The surface this nanobody covers on its target, a BrnT family toxin from Actinomycetes, spans a helix, several strands and the neighboring loops. The strands offer hydrophobic side chains, while arginines, a lysine and histidines make much of the surrounding area polar and positively charged.

The target sequence: MGSPADAEFLEIDERNELHITKHGITAAELEQVFENYPVWAPNRRGRTATYLMVGRTFGGRPVIAAVFYDEMRRVVRPISVRECTQAEINKWL

The starting nanobody: QVQLQESGGGLVQAGGSLRLSCKASGILIESYVMTWYRQAPGKERELVALIYTSGSTYTVDSVKGRFTISRDNVQNTVYLEMNNLKPEDTAVYYCNALNDVTFDGYWGQGTQVTVSS

Folding the sequences together gives this model.
Amino acid sequence: MGSPADAEFLEIDERNELHITKHGITAAELEQVFENYPVWAPNRRGRTATYLMVGRTFGGRPVIAAVFYDEMRRVVRPISVRECTQAEINKWL
Amino acid sequence: QVQLQESGGGLVQAGGSLRLSCKASGILIESYVMTWYRQAPGKERELVALIYTSGSTYTVDSVKGRFTISRDNVQNTVYLEMNNLKPEDTAVYYCNALNDVTFDGYWGQGTQVTVSS
């Protein structure tokens, strides 16, 4: 029974990069969040099919992402990414 | 109220084809990331394919080249075209809509696909 905190890789490729960067978070910034000890939580509104990855870039930018976790490959695949709202900063960070 | 209703499942022999439909009401599907998931008995629900708000698609490697996700915004319906079906594709298939901003998610009740050898 795996957790996305056990993931080895953040999977960004030609299929998802355009979509996940559309709200102004770059692929490089999202990689920084992944490496900067993010908070992992089930996406309760997505009813546990996805997880939330919440954290900061190395420059301090607060980011929240809805992600799919592939336990067998130990890979996190971002689906939707944006900056945190102030409420999300207060709740998670 | 948001409703997603899957249809098109059934029993099919290996090598066969099915087309699943997910009819949505209460949302406009072009404003959501629409996803097909599946769940085999005793397994966790897994991603199969998704279509982004832009219309770009992604399919997982295990079904790449065999399954195609598409949508019809006029009919407000998402499709999963499944070709060259294999017994390991046997599962309940679920349609999901994810709000790209709020991350709210909605699920259908699922449709059974059974592939016999």

Nothing here has been assayed: the structures and every change in binding are a model's predictions. Numbering runs sequentially along each chain, without an antibody scheme. At the start, the binder's CDR2 loop faces target R15, H19 and R77, its CDR3 reaches from target K22 across the strands, and its framework rests on target A49 and F68. Each trial mutates the parent, meaning the best binder so far, and is compared with it.

By the model's estimate, does Y52→L strengthen, weaken or preserve binding? It preserves it, and the parent stays. Leucine lies against target N16 and H19 just as this CDR2 tyrosine does, so the aromatic ring seems dispensable. Some hydrogen bonds around CDR3 disappear, while binder L50 picks up target I79.

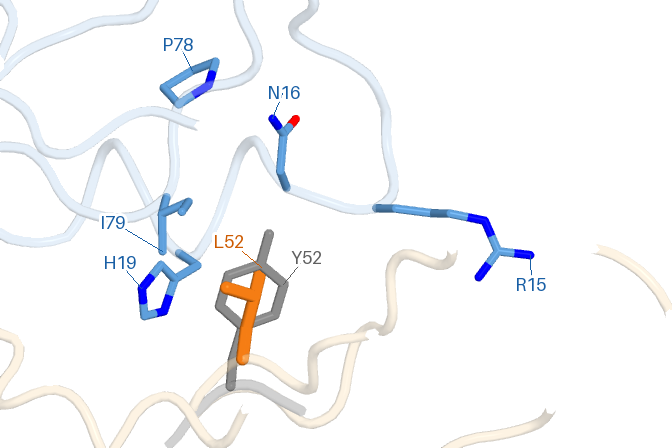
Y52→L beside target N16, H19 and I79, with the old side chain gray, the new one orange and target residues blue. Throughout, dashed lines are the polar contacts of just the one model drawn; some don't hold up in repeat predictions, and the text doesn't count them.

Does L98→D + V101→I + F103→D + Y106→F weaken or strengthen predicted binding? It weakens it. In the parent's CDR3, L98 covers target I79, and F103 sits among target L52, I64, A65, A66 and S80. The aspartates give up those contacts, and although I101 takes over much of F103's patch, the binder moves and its D100 loses the salt bridge to target K22. Swapping greasy side chains for charges is a plausible cause, though these mutations can't be separated.

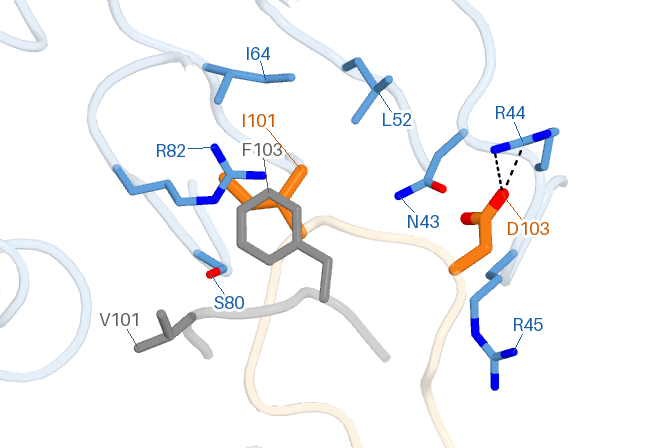
F103→D and V101→I near target L52, I64 and S80, with the old binder laid onto the new pose.

Is the T53→W + Y58→E + D100→E + G105→S variant predicted to bind more or less strongly? Neither; it stays about level and is not kept. E58 gains a salt bridge to target R77, but W53 drops threonine's hydrogen bond to target K22. The longer E100 keeps target S80 while losing H19 and K22, and S105 lacks glycine's backbone bond to target R45. Gains and losses may cancel as the binder resettles.

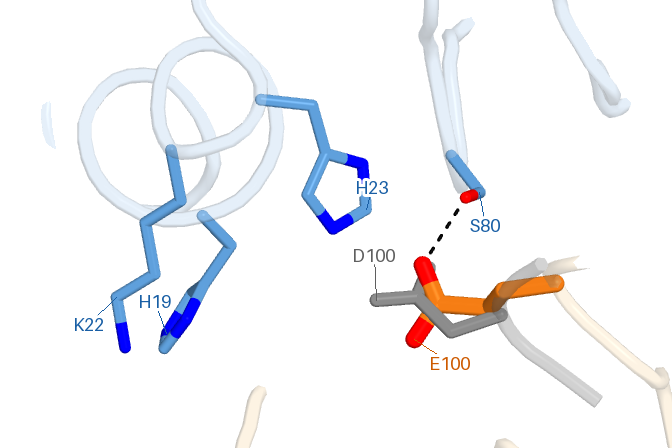
D100→E among target H19, K22, H23 and S80.

What's the likely effect of V33→I + Y52→G + D100→Y + F103→Y? Likely a large loss, with the model unable to place the binder reliably. In the parent, V33 and Y52 lean on target H19, D100 pairs with target K22, and F103 covers the strands. Several supports change at once, so none can be singled out.

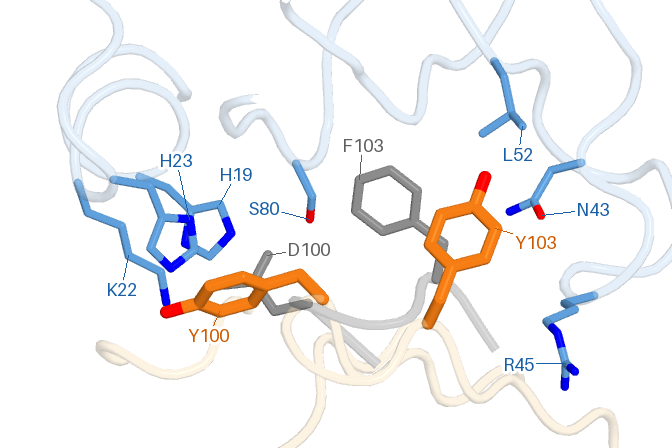
F103→Y and D100→Y near target H19, K22 and L52, with the variant laid onto the parent's pose.

What is the best estimate for V101→Q + F103→L + D104→W + G105→K? Much weaker binding, again without a trustworthy complex. This CDR3 stretch normally holds target R45 through D104's salt bridge and G105's backbone. Removing an acid and adding a lysine beside an arginine-rich loop could be unfavorable, but that is only an inference.

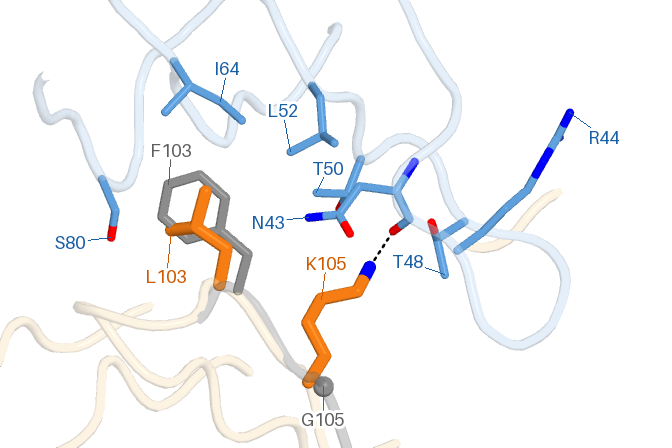
F103→L and G105→K near target N43, R44, T50 and L52.

Does Y106→R weaken or strengthen binding in the model? It weakens it. Neither side chain makes a lasting contact with the target from this CDR3 position, and the neighboring binder W107 merely trades target A49 for T48. The contacts don't explain the loss, though extra positive charge near target R47 might contribute.

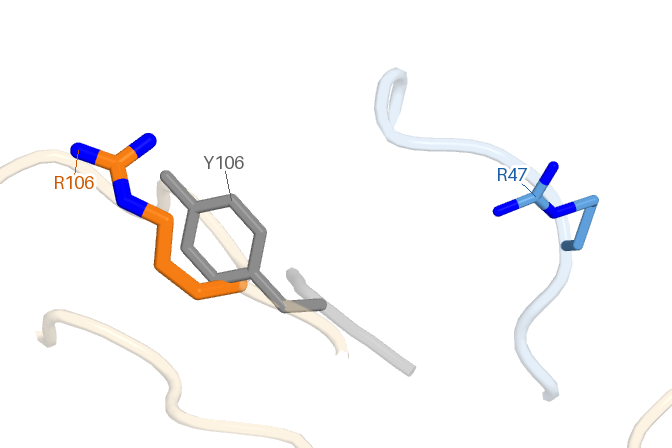
Y106→R beside target R47.

Is L98→A predicted to strengthen or weaken binding? It is predicted to weaken it. Alanine is too short to reach target I79 as leucine does. The binder also repositions, losing the hydrogen bonds from its T53 to target K22 and from its F103 backbone to target N43. Leucine's hydrophobic bulk appears to help seat CDR3.

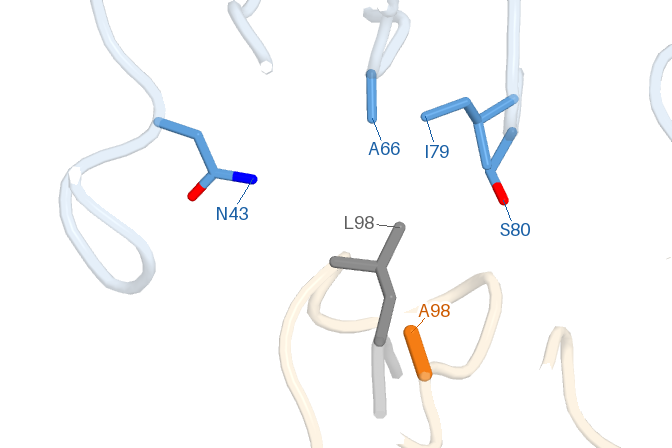
L98→A near target A66, I79 and S80.

What is D100→L likely to do? Likely cause a large loss, leaving no dependable binding geometry. The CDR3 aspartate forms a salt bridge with target K22 and hydrogen bonds with target H19 and S80. Leucine is similar in size, but its side chain can do none of this, which suggests that the site needs polar chemistry.

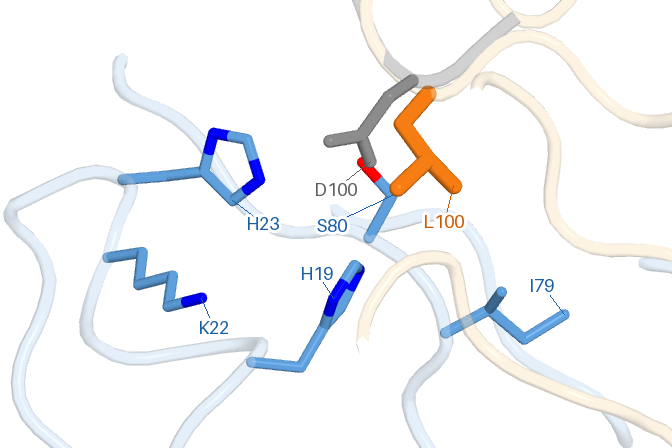
D100→L among target H19, K22, H23 and S80.

By the model's estimate, does Y58→E alone strengthen, weaken or preserve binding? It strengthens it greatly, and this variant becomes the parent. The CDR2 tyrosine simply rests against target R15 and R77. Glutamate keeps the R15 contact and forms a salt bridge with R77, apparently outweighing the nearby negative charge of target D13. The same mutation was part of the level four-mutation variant earlier, where its companions probably masked the benefit.

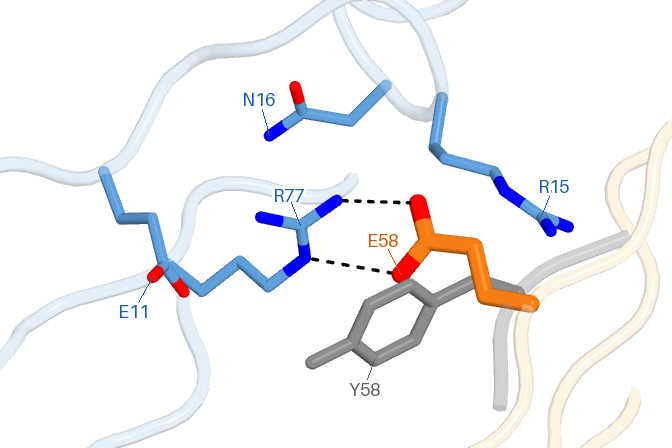
Y58→E near target E11, R15, N16 and R77.

Does V33→P + F103→W + D104→Y + Y106→M weaken or strengthen predicted binding? It weakens it severely, and the model finds no convincing way to dock it. The parent's V33 and Y106 only graze the target, but F103 fills the hydrophobic patch and D104 pairs with target R45. Tryptophan may be too large, or proline may distort CDR1; this trial can't tell.

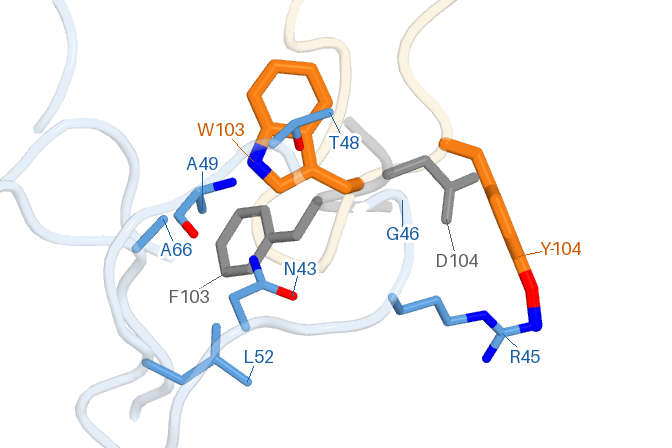
F103→W and D104→Y near target R45, L52 and A66.

Is the Y52→D variant predicted to bind more or less strongly? Less strongly. Tyrosine now spans target N16, H19 and I79, whereas aspartate reaches only H19. The binder slips, and its D100 loses the hydrogen bond to that histidine. Since leucine was tolerated earlier, position 52 seems to need nonpolar bulk more than a ring.

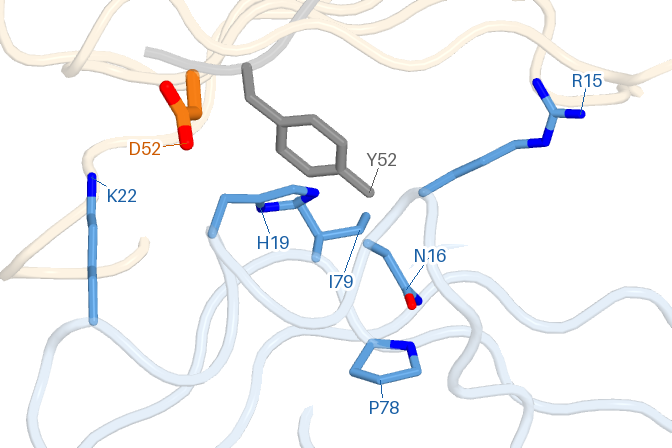
Y52→D near target N16, H19 and I79.

What's the likely effect of V101→S? Likely a loss in binding. Both residues hydrogen-bond to target R82 through their backbone, so the contacts offer no explanation. One possibility is that branched valine holds CDR3 in shape better than serine does.

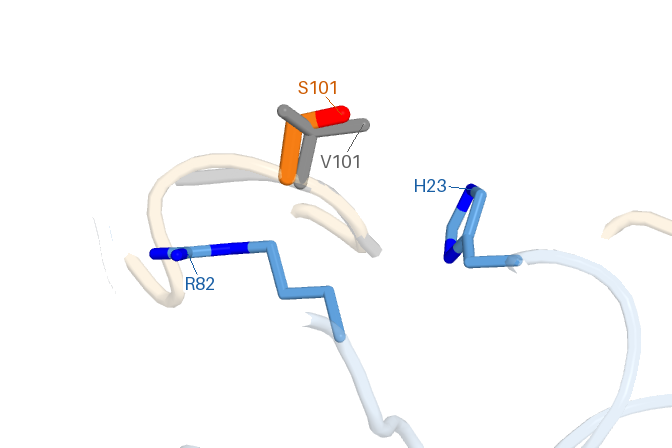
V101→S near target H23 and R82.

What is the best estimate for S56→D + F103→L + D104→L + G105→D? Stronger binding, making this the new parent. In CDR2, D56 hydrogen-bonds to target H19, where serine had no stable contact. In CDR3, L103 keeps most of phenylalanine's patch, losing target L52 but adding R82. L104 gives up the salt bridge to target R45, and D105 exchanges glycine's backbone bonds to target R45 and R47 for bonds to N43 and T50. The credit belongs to the set, though it shows that F103→L, also present in an earlier heavy loss, can be accommodated.

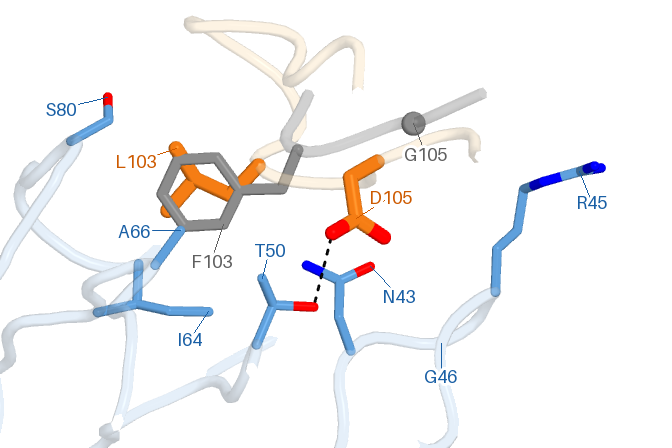
F103→L and G105→D near target N43, T50, I64 and A66.

Does D105→N weaken or strengthen binding in the model? It weakens it. Asparagine has nearly the same shape and bonds with target N43 and R44, but it loses aspartate's hydrogen bond to target T50. That bond, or the negative charge beside a basic loop, probably matters.

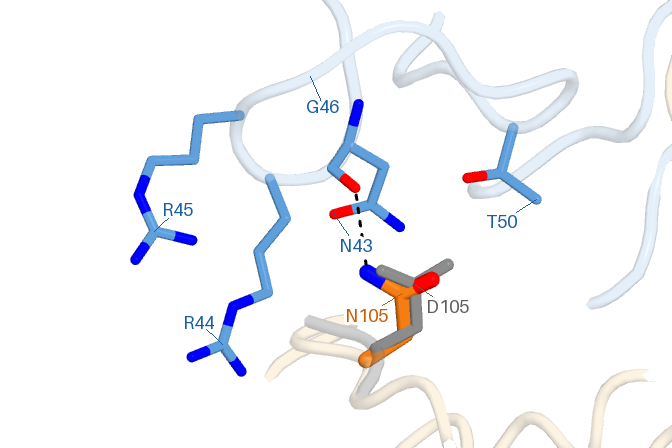
D105→N near target N43, R44 and T50.

Is D56→Y + D100→H + L103→Q + D105→Y predicted to strengthen or weaken binding? It is predicted to weaken it sharply, with no reliable placement of the binder. The aspartates that engage target H19, K22 and T50 all go, and a polar glutamine replaces the leucine on the hydrophobic patch. The result fits the single mutations at 100 and 105, without showing which change costs most.

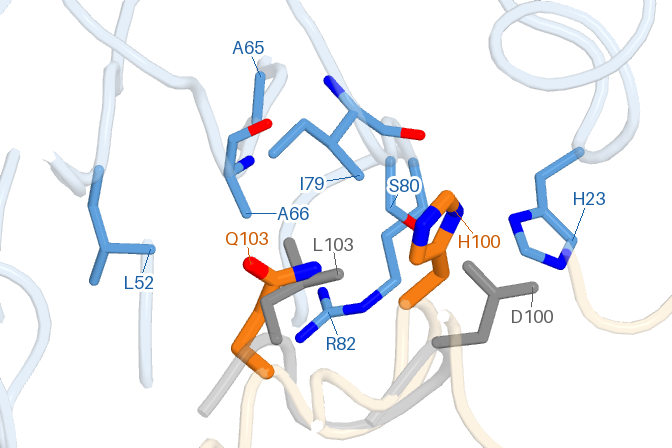
L103→Q and D100→H near target H23, A66 and S80, with the variant laid onto the parent's pose.

What is S54→A likely to do? Likely nothing much, so the parent stays. Serine and alanine both just brush target H19 from CDR2, suggesting that the hydroxyl contributes little.

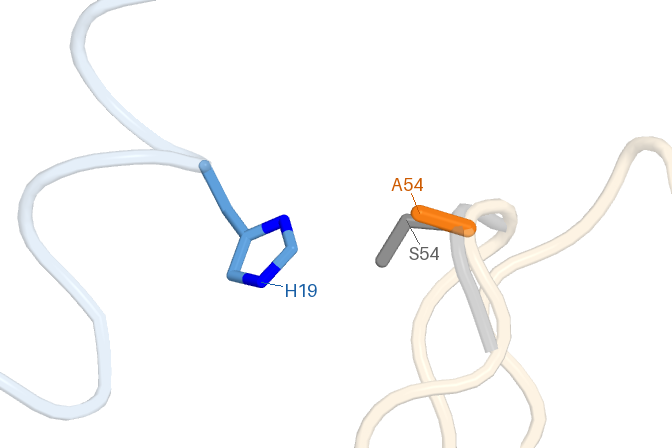
S54→A beside target H19.

By the model's estimate, does T59→S strengthen, weaken or preserve binding? It preserves it, and the parent is unchanged. This CDR2 position bonds to target R15 through its backbone, which serine supplies as well as threonine.

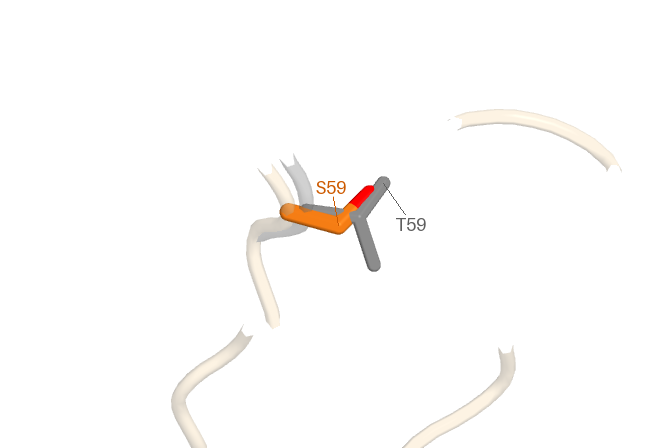
T59→S, with no target residue close enough to be drawn.

Does E58→R weaken or strengthen predicted binding? It weakens it greatly. Arginine finds a salt bridge with target D13, but loses the one with R77 and puts positive charge next to both R15 and R77. The binder's T59 also loses its backbone bond to target R15. With glutamate ahead of tyrosine and far ahead of arginine, charge looks decisive here.

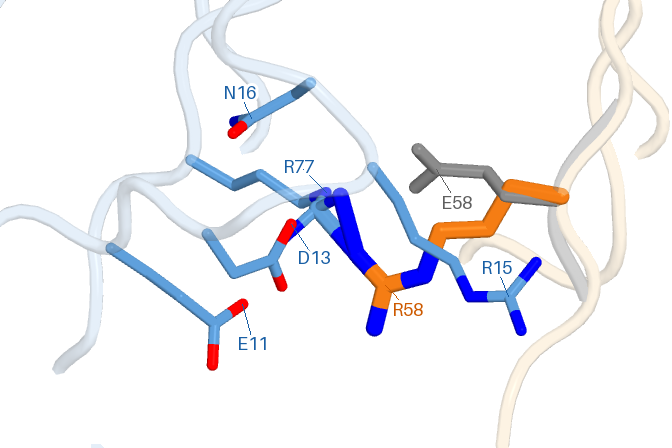
E58→R near target D13, R15 and R77.

The best design overall carries S56→D + Y58→E + F103→L + D104→L + G105→D. Its predicted binding is far stronger than the starting nanobody's, and its interface is modelled with confidence.

The final sequence: QVQLQESGGGLVQAGGSLRLSCKASGILIESYVMTWYRQAPGKERELVALIYTSGDTETVDSVKGRFTISRDNVQNTVYLEMNNLKPEDTAVYYCNALNDVTLLDYWGQGTQVTVSS

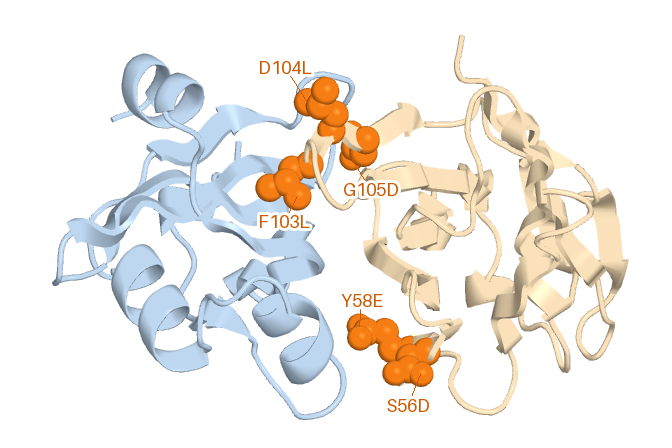
The whole final complex, with the target pale blue, the binder pale orange and side chains that differ from the start as orange spheres.

For this target, the predictions favor acidic side chains around a hydrophobic center. The clearest cases are binder E58 against target R77, D100 against target K22 and S80, and D105 against target T50. Binder D56 also meets target H19, though it was never tried alone. In the center, the models favor binder L98 over target I79, leucine or phenylalanine at 103 over target I64 and A66, and tyrosine or leucine at 52 beside target H19. Valine at binder 101 is preferred to serine, while 54 and 59 accept small, conservative swaps.

The predictions argue against arginine at binder 58 or 106, against losing the acid at 100 or 105, and against shrinking 98 or putting aspartate at 52. What they favor is a binder that keeps the strands covered with nonpolar side chains and meets the basic rim with well-placed carboxylates.